# A minibinder against a bacterial PIN-family toxin

A tyrosine on one helix is the landmark of this site, offering both a ring to pack against and a hydroxyl for hydrogen bonding. It belongs to our target, the putative PIN-family toxin of a bacterial toxin-antitoxin system.

Target sequence: MLIVLDTSVLVAAMRSRSGASHHLLRQLPSPKFRPALSVALYMEWQAVLTRPEHVPAGVDVAQMQGFLRYLASLAHLQDVYYLWRPFLRDADDDMVLECAVASASRYIITHNTRDFRGTSAFGIQALTPAEFLNLLESTP

Starting minibinder, 65 residues: MLSDEEIDKAYDKSVKELENSEELVELFGAFFGFSEEELELAKEIVKGEDELKKFMKKVIEAYRR

In silico complex, binder last:
Amino acid sequence: MLIVLDTSVLVAAMRSRSGASHHLLRQLPSPKFRPALSVALYMEWQAVLTRPEHVPAGVDVAQMQGFLRYLASLAHLQDVYYLWRPFLRDADDDMVLECAVASASRYIITHNTRDFRGTSAFGIQALTPAEFLNLLESTP
Amino acid sequence: MLSDEEIDKAYDKSVKELENSEELVELFGAFFGFSEEELELAKEIVKGEDELKKFMKKVIEAYRR
């Protein structure tokens, strides 16, 4: 199945090796799910994850860029044509939704599910990493 | 704003990094604790994708403002 990873998931995965975000990313490449990725979302990932406060000890910025390229190499690379209407309160969150709609992704994975309320109108559900991991365990 | 020459230069650097995809897999695997079997599977999957190259060119062009 296709999902979209919000930037908050990547930040949490690099910050903590014991959290659900880290555990989720560790499963890639997976036969059960695959991230969908747009140019806009990749640019957001790069802008956020290369900040010094988000780069973990023992990892430099070039290595972080390598992590993101690795994720892109596994992803469904989705072209997104611009929509003229904002839907969510935050335009940065709209890029995540646009990727999910264009790729027909079933889930948006985020630590900020409140920011994605209303995505059910597109048949897309926002889940935390922990909720998504639980869903995967119940899927054959 | 990046010129066409600057975009081509950044693309050539990006291609060189992609040619070291096994190093990227090993780096990711070390951080996330991959087994040898998981590393080998990941290396098979990330080999030589033309779609990734097209995508990275689009990313570089998007920095053109």
């Amino acid at each position: 199945m296709l999902i979209v990873l919000d930037t908050s998931v990547l930040v949490a995965a690099m910050r903590s090796r014991s959290g659900a975000s880290h555990h989720l990313l560790r499963q890639l490449p997976s036969p059960k799910f695959r991230p969908a990725l747009s140019v806009a979302l990749y640019m957001e990932w790069q802008a956020v994850l290369t900040r010094p406060e988000h780069v973990p000890a023992g990892v430099d910025v070039a290595q972080m860029q390598g992590f993101l390229r690795y994720l892109a190499s596994l992803a469904h690379l989705q072209d997104v044509y611009y929509l003229w209407r904002p839907f969510l309160r935050d335009a940065d969150d709209d890029m995540v939704l646009e990727c999910a709609v264009a790729s027909a992704s079933r889930y948006i994975i985020t630590h900020n599910t409140r920011d994605f309320r209303g995505t059910s109108a597109f048949g897309i559900q926002a889940l935390t990493p922990a909720e998504f991991l639980n869903l995967l365990e119940s899927t054959p | 704003m990046l010129s066409d020459e600057e975009i081509d230069k950044a693309y050539d650097k990006s291609v060189k990094e992609l040619e070291n995809s096994e190093e990227l897999v090993e780096l990711f695997g070390a951080f996330f604790g991959f087994s040898e079997e998981e590393l080998e599977l990941a290396k098979e999957i990330v080999k030589g994708e033309d779609e990734l190259k097209k995508f990275m060119k689009k990313v570089i062009e998007a920095y053109r403002r």

All structures and binding effects here are computed predictions, not measurements.

The tyrosine is target Y70. The binder's first helix lies across it and extends F31 and F32 toward target M14 and H22. The second helix passes target P29, and the third covers a patch around target V39 and Y42. Each mutant is made from and compared with the current lead, initially the starting design.

## The edge around target P29

For F34→Y + E38→K, the prediction is improved binding. In the binder's first loop, F34 rests against target R26. Tyrosine keeps that contact, packs against target Y70, and hydrogen-bonds to both Y70 and the backbone of target L28. On helix 2, position 38 trades its salt bridge with R26 for hydrogen bonds to the backbone of target Q27 and P29, plus packing against that proline. Either edit could be responsible, and both are carried forward.

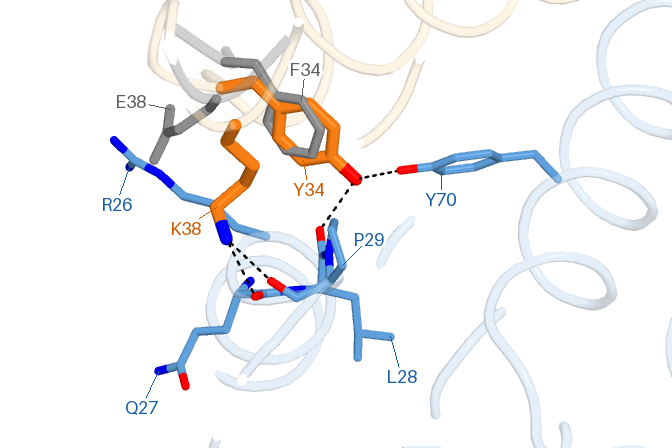
Binder edits F34→Y + E38→K near target R26, Q27, L28, P29 and Y70, with old side chains gray, new ones orange and target residues blue. Dashes in these pictures mark polar contacts in a single prediction; the discussion ignores those that don't recur across predictions.

The predicted effect of I45→L on binding is neutral. On helix 2, isoleucine touches target P29 and L74, while leucine reaches only P29. The L74 contact seems dispensable, although small shifts along helix 1 may compensate. The current lead keeps I45.

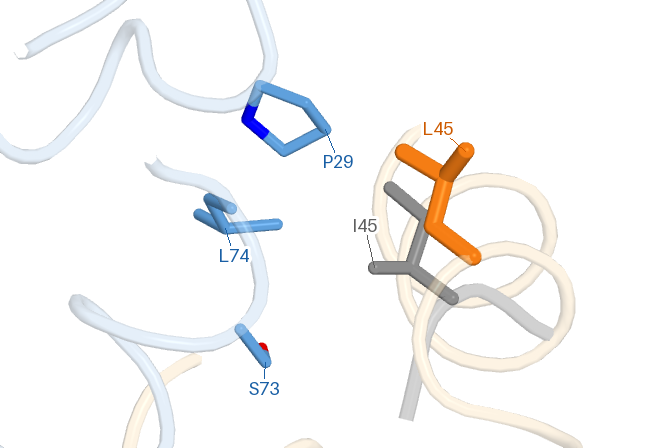
Binder edit I45→L beside target P29, S73 and L74.

## Helix 3 and the end of helix 1

The modelled outcome of E51→K is no real change in binding. Either side chain at this helix 3 position only grazes target L77, so the reversed charge probably has little to act on. E51 stays.

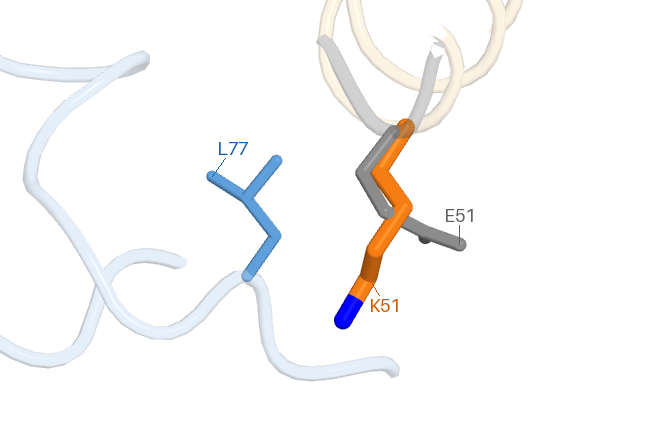
Binder edit E51→K near target L77.

With Y63→L, the binder's predicted grip stays as it was. Near the end of helix 3, tyrosine lies against target M43 and hydrogen-bonds to target Q46, whereas leucine merely brushes M43. Those contacts apparently add little, and the edit is set aside.

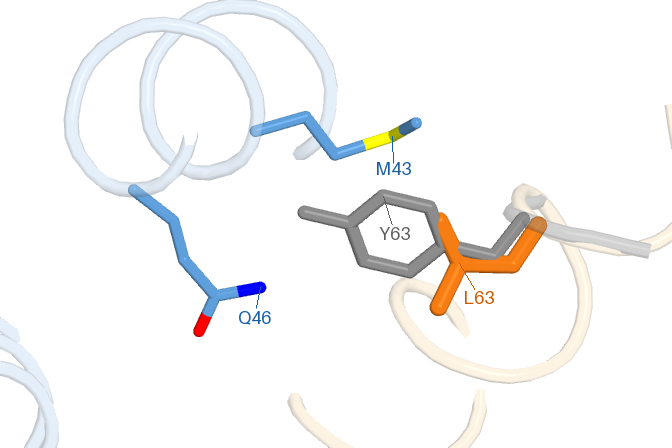
Binder edit Y63→L beside target M43 and Q46.

For F32→H + K58→H, predicted binding is greatly weakened. In the current lead, F32 on helix 1 nestles among target H22, L25, R26 and F67, with a backbone hydrogen bond to R26. K58 on helix 3 lies along target V39 and forms a salt bridge with target D79. The mutant cannot be placed reliably on the target, so there are no new contacts to read. Histidine is more polar than phenylalanine and, being mostly uncharged, a poor substitute for lysine, but we cannot assign the loss to either edit. Both are dropped.

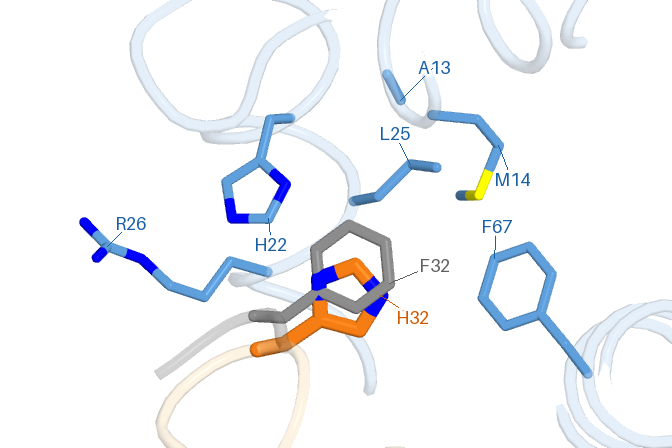
Binder edit F32→H among target A13, M14, H22, L25, R26 and F67.

The computed effect of Y63→D is neutral. Aspartate hardly reaches target M43 and Q46, the tyrosine's partners, and the salt bridge from binder E17 to target R69 also disappears. With two such different replacements tolerated, position 63 looks peripheral. Y63 remains.

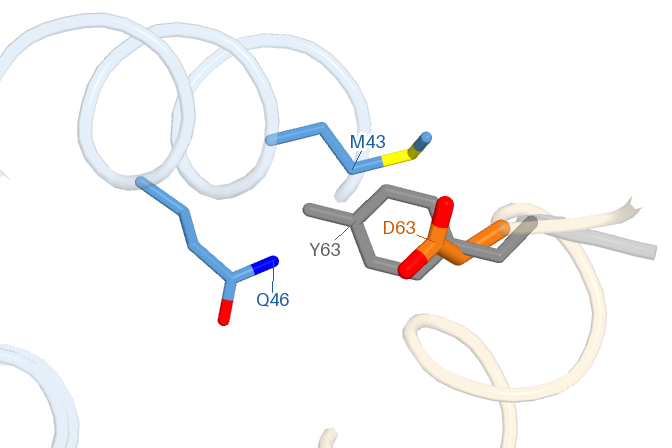
Binder edit Y63→D beside target M43 and Q46.

## Along the helix bearing target Y70

The outcome of L24→D is a predicted gain in binding. Leucine on helix 1 contacts target Q63 and G66. Aspartate gives up Q63, stays against G66 and forms a salt bridge with target R69. Pairing with the arginine plausibly repays the lost hydrophobic contact, and D24 joins the current lead.

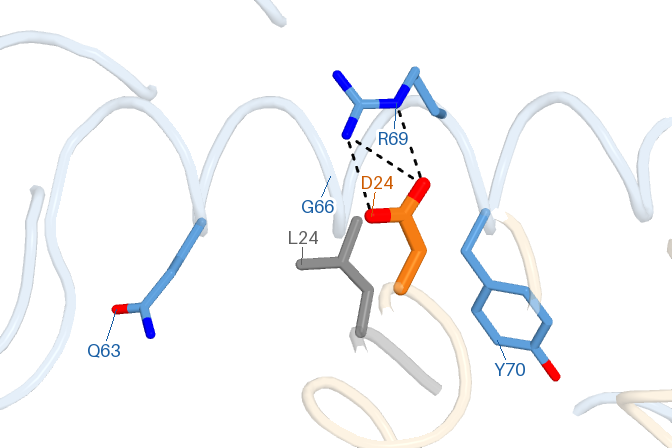
Binder edit L24→D with target Q63, G66, R69 and Y70.

A42→R loosens the modelled grip drastically. The alanine on helix 2 sits directly against target Y70, and the mutant yields no trustworthy bound arrangement. A long, charged side chain probably cannot fit where a methyl group did. A42 is retained.

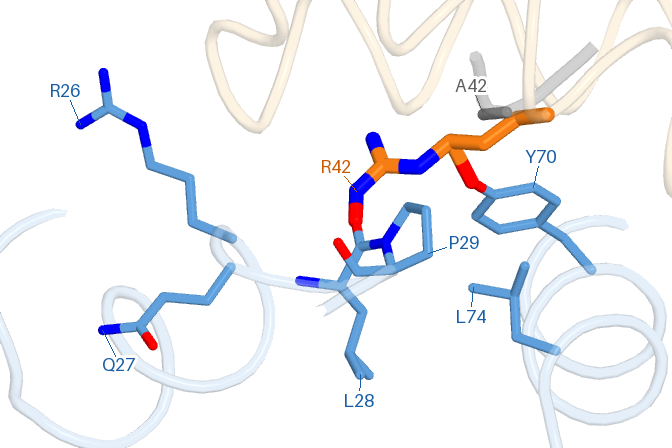
Binder edit A42→R with target R26 through P29, Y70 and L74.

For E49→N, binding is predicted to improve on the current lead. Glutamate, in the loop between helices 2 and 3, has no lasting contact with the target. Asparagine hydrogen-bonds to the backbone of target S73, perhaps because its amide can donate to a carbonyl as a carboxylate cannot. N49 is carried forward.

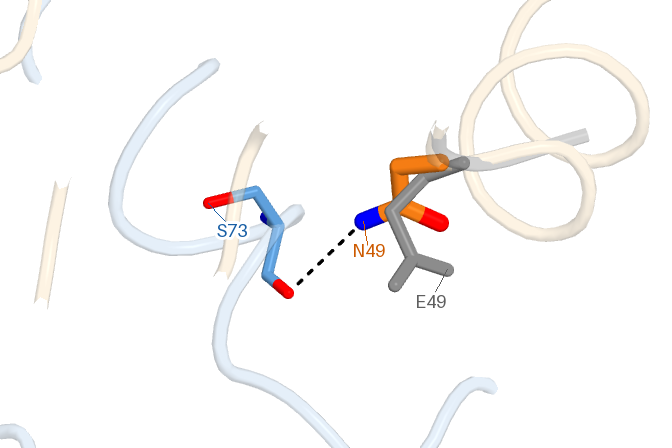
Binder edit E49→N beside target S73.

## Beside target M43 and R69

The expected effect of A62→S on binding is positive. Alanine on helix 3 packs against target M43, while serine only skims M43 and target V39. The contacts do not explain the gain. S62 enters the current lead.

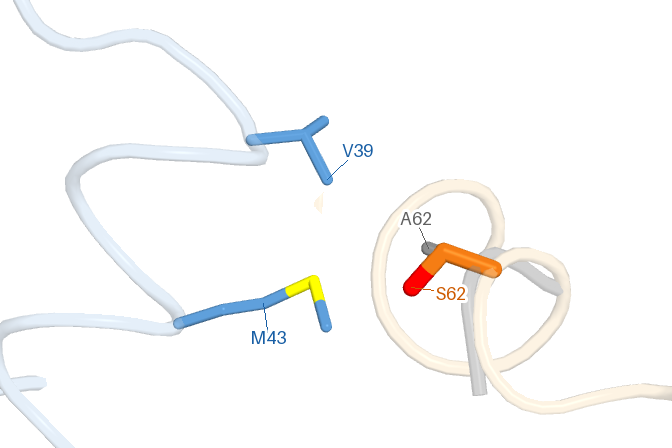
Binder edit A62→S near target V39 and M43.

S21→L results in a computed gain in binding. Serine on helix 1 has no steady partner, but leucine reaches target R69. An arginine has a hydrocarbon stem as well as a charged tip, so this packing likely complements the salt bridges from binder E17 and D24. L21 is kept.

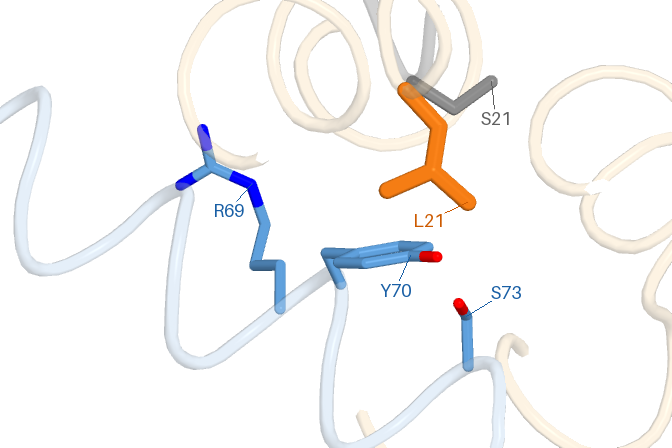
Binder edit S21→L with target R69, Y70 and S73.

## Around target P29 and R26

I45→K leaves the predicted grip as it was. Lysine leans on target P29 just as isoleucine does, presumably through its methylene groups, and its charge finds no partner. The current lead keeps I45.

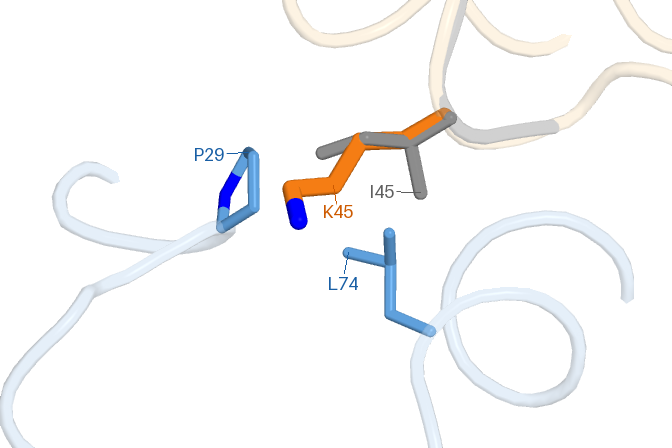
Binder edit I45→K beside target P29 and L74.

For F32→S, predicted binding is essentially unchanged. The ring's packing against target A13, M14, H22, L25 and R26 is lost, while binder S32 and G33 gain backbone hydrogen bonds to R26. These may compensate, or the ring may matter less than its many neighbours suggest. This casts some suspicion on K58→H in the earlier double mutant, though histidine at 32 could be harmful in its own way. F32 stays.

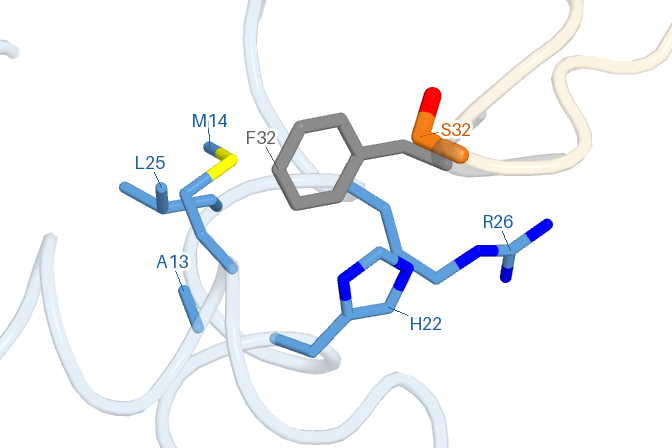
Binder edit F32→S among target A13, M14, H22, L25 and R26.

## The target-facing sides of the three helices

The predicted effect of F55→D is strongly negative. Phenylalanine on helix 3 sits among target L37, S38, V39, Y42 and L77, and aspartate holds on to none of them. Nearby, binder L52 also loses target A72. This largely nonpolar patch seems to need a bulky hydrophobic partner, and burying a carboxylate there would be costly. F55 is retained.

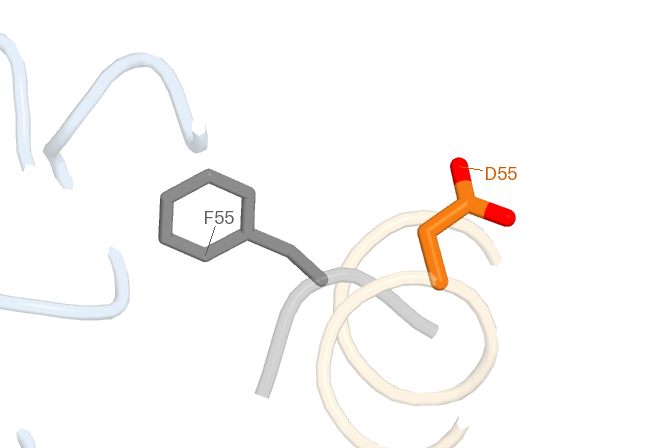
Binder edit F55→D, with the old binder laid onto the new pose.

The modelled outcome of I45→V is no real change in binding. Isoleucine rests on target P29, while the shorter valine makes only glancing contact with it and target L74. Since leucine and lysine are also tolerated, this position appears undemanding. The edit is not kept.

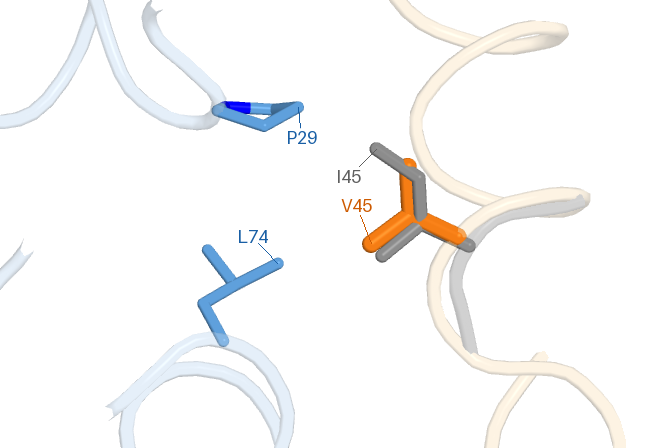
Binder edit I45→V beside target P29 and L74.

With L21→M, the expected grip stays about the same. Methionine preserves leucine's packing on target R69 and also reaches target Y70, to no evident benefit. Either hydrophobic chain seems able to cover the arginine, and L21 remains.

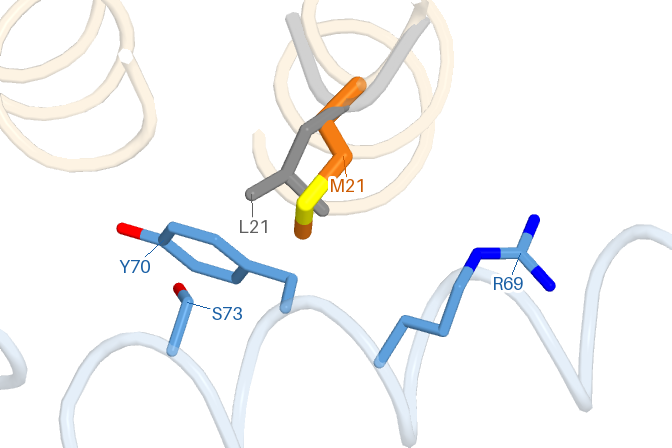
Binder edit L21→M with target R69, Y70 and S73.

## The whole interface

The best design of the series carries S21→L + L24→D + F34→Y + E38→K + E49→N + A62→S. It is predicted to bind far better than the start, with a confidently modelled interface.

Final sequence: MLSDEEIDKAYDKSVKELENLEEDVELFGAFFGYSEEKLELAKEIVKGNDELKKFMKKVIESYRR

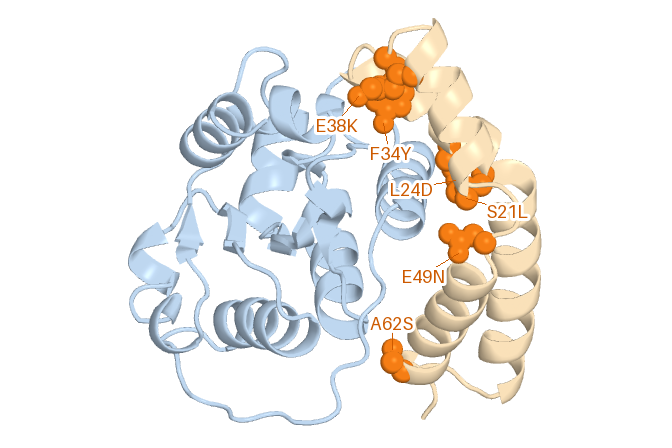
The final complex, with the target pale blue, the binder pale orange and side chains that differ from the start as orange spheres.

The predictions favor a binder with a large hydrophobic side chain at 55, against target V39 and Y42, and a small one at 42, against target Y70. Around target R69, they favor aspartate at binder 24 and leucine or methionine at 21. Hydrogen bonds to the target's backbone also appear useful, from N49 and from Y34 and K38, which were tested only as a pair. Serine is preferred to alanine at 62 for unclear reasons.

Binder F28 and F31 pack broadly in the model, but their importance is untested. Positions 45, 51 and 63 tolerate the replacements tried, and 32 accepts serine. The changes to avoid, on these predictions, are aspartate at 55, arginine at 42, and histidines at 32 and 58 together.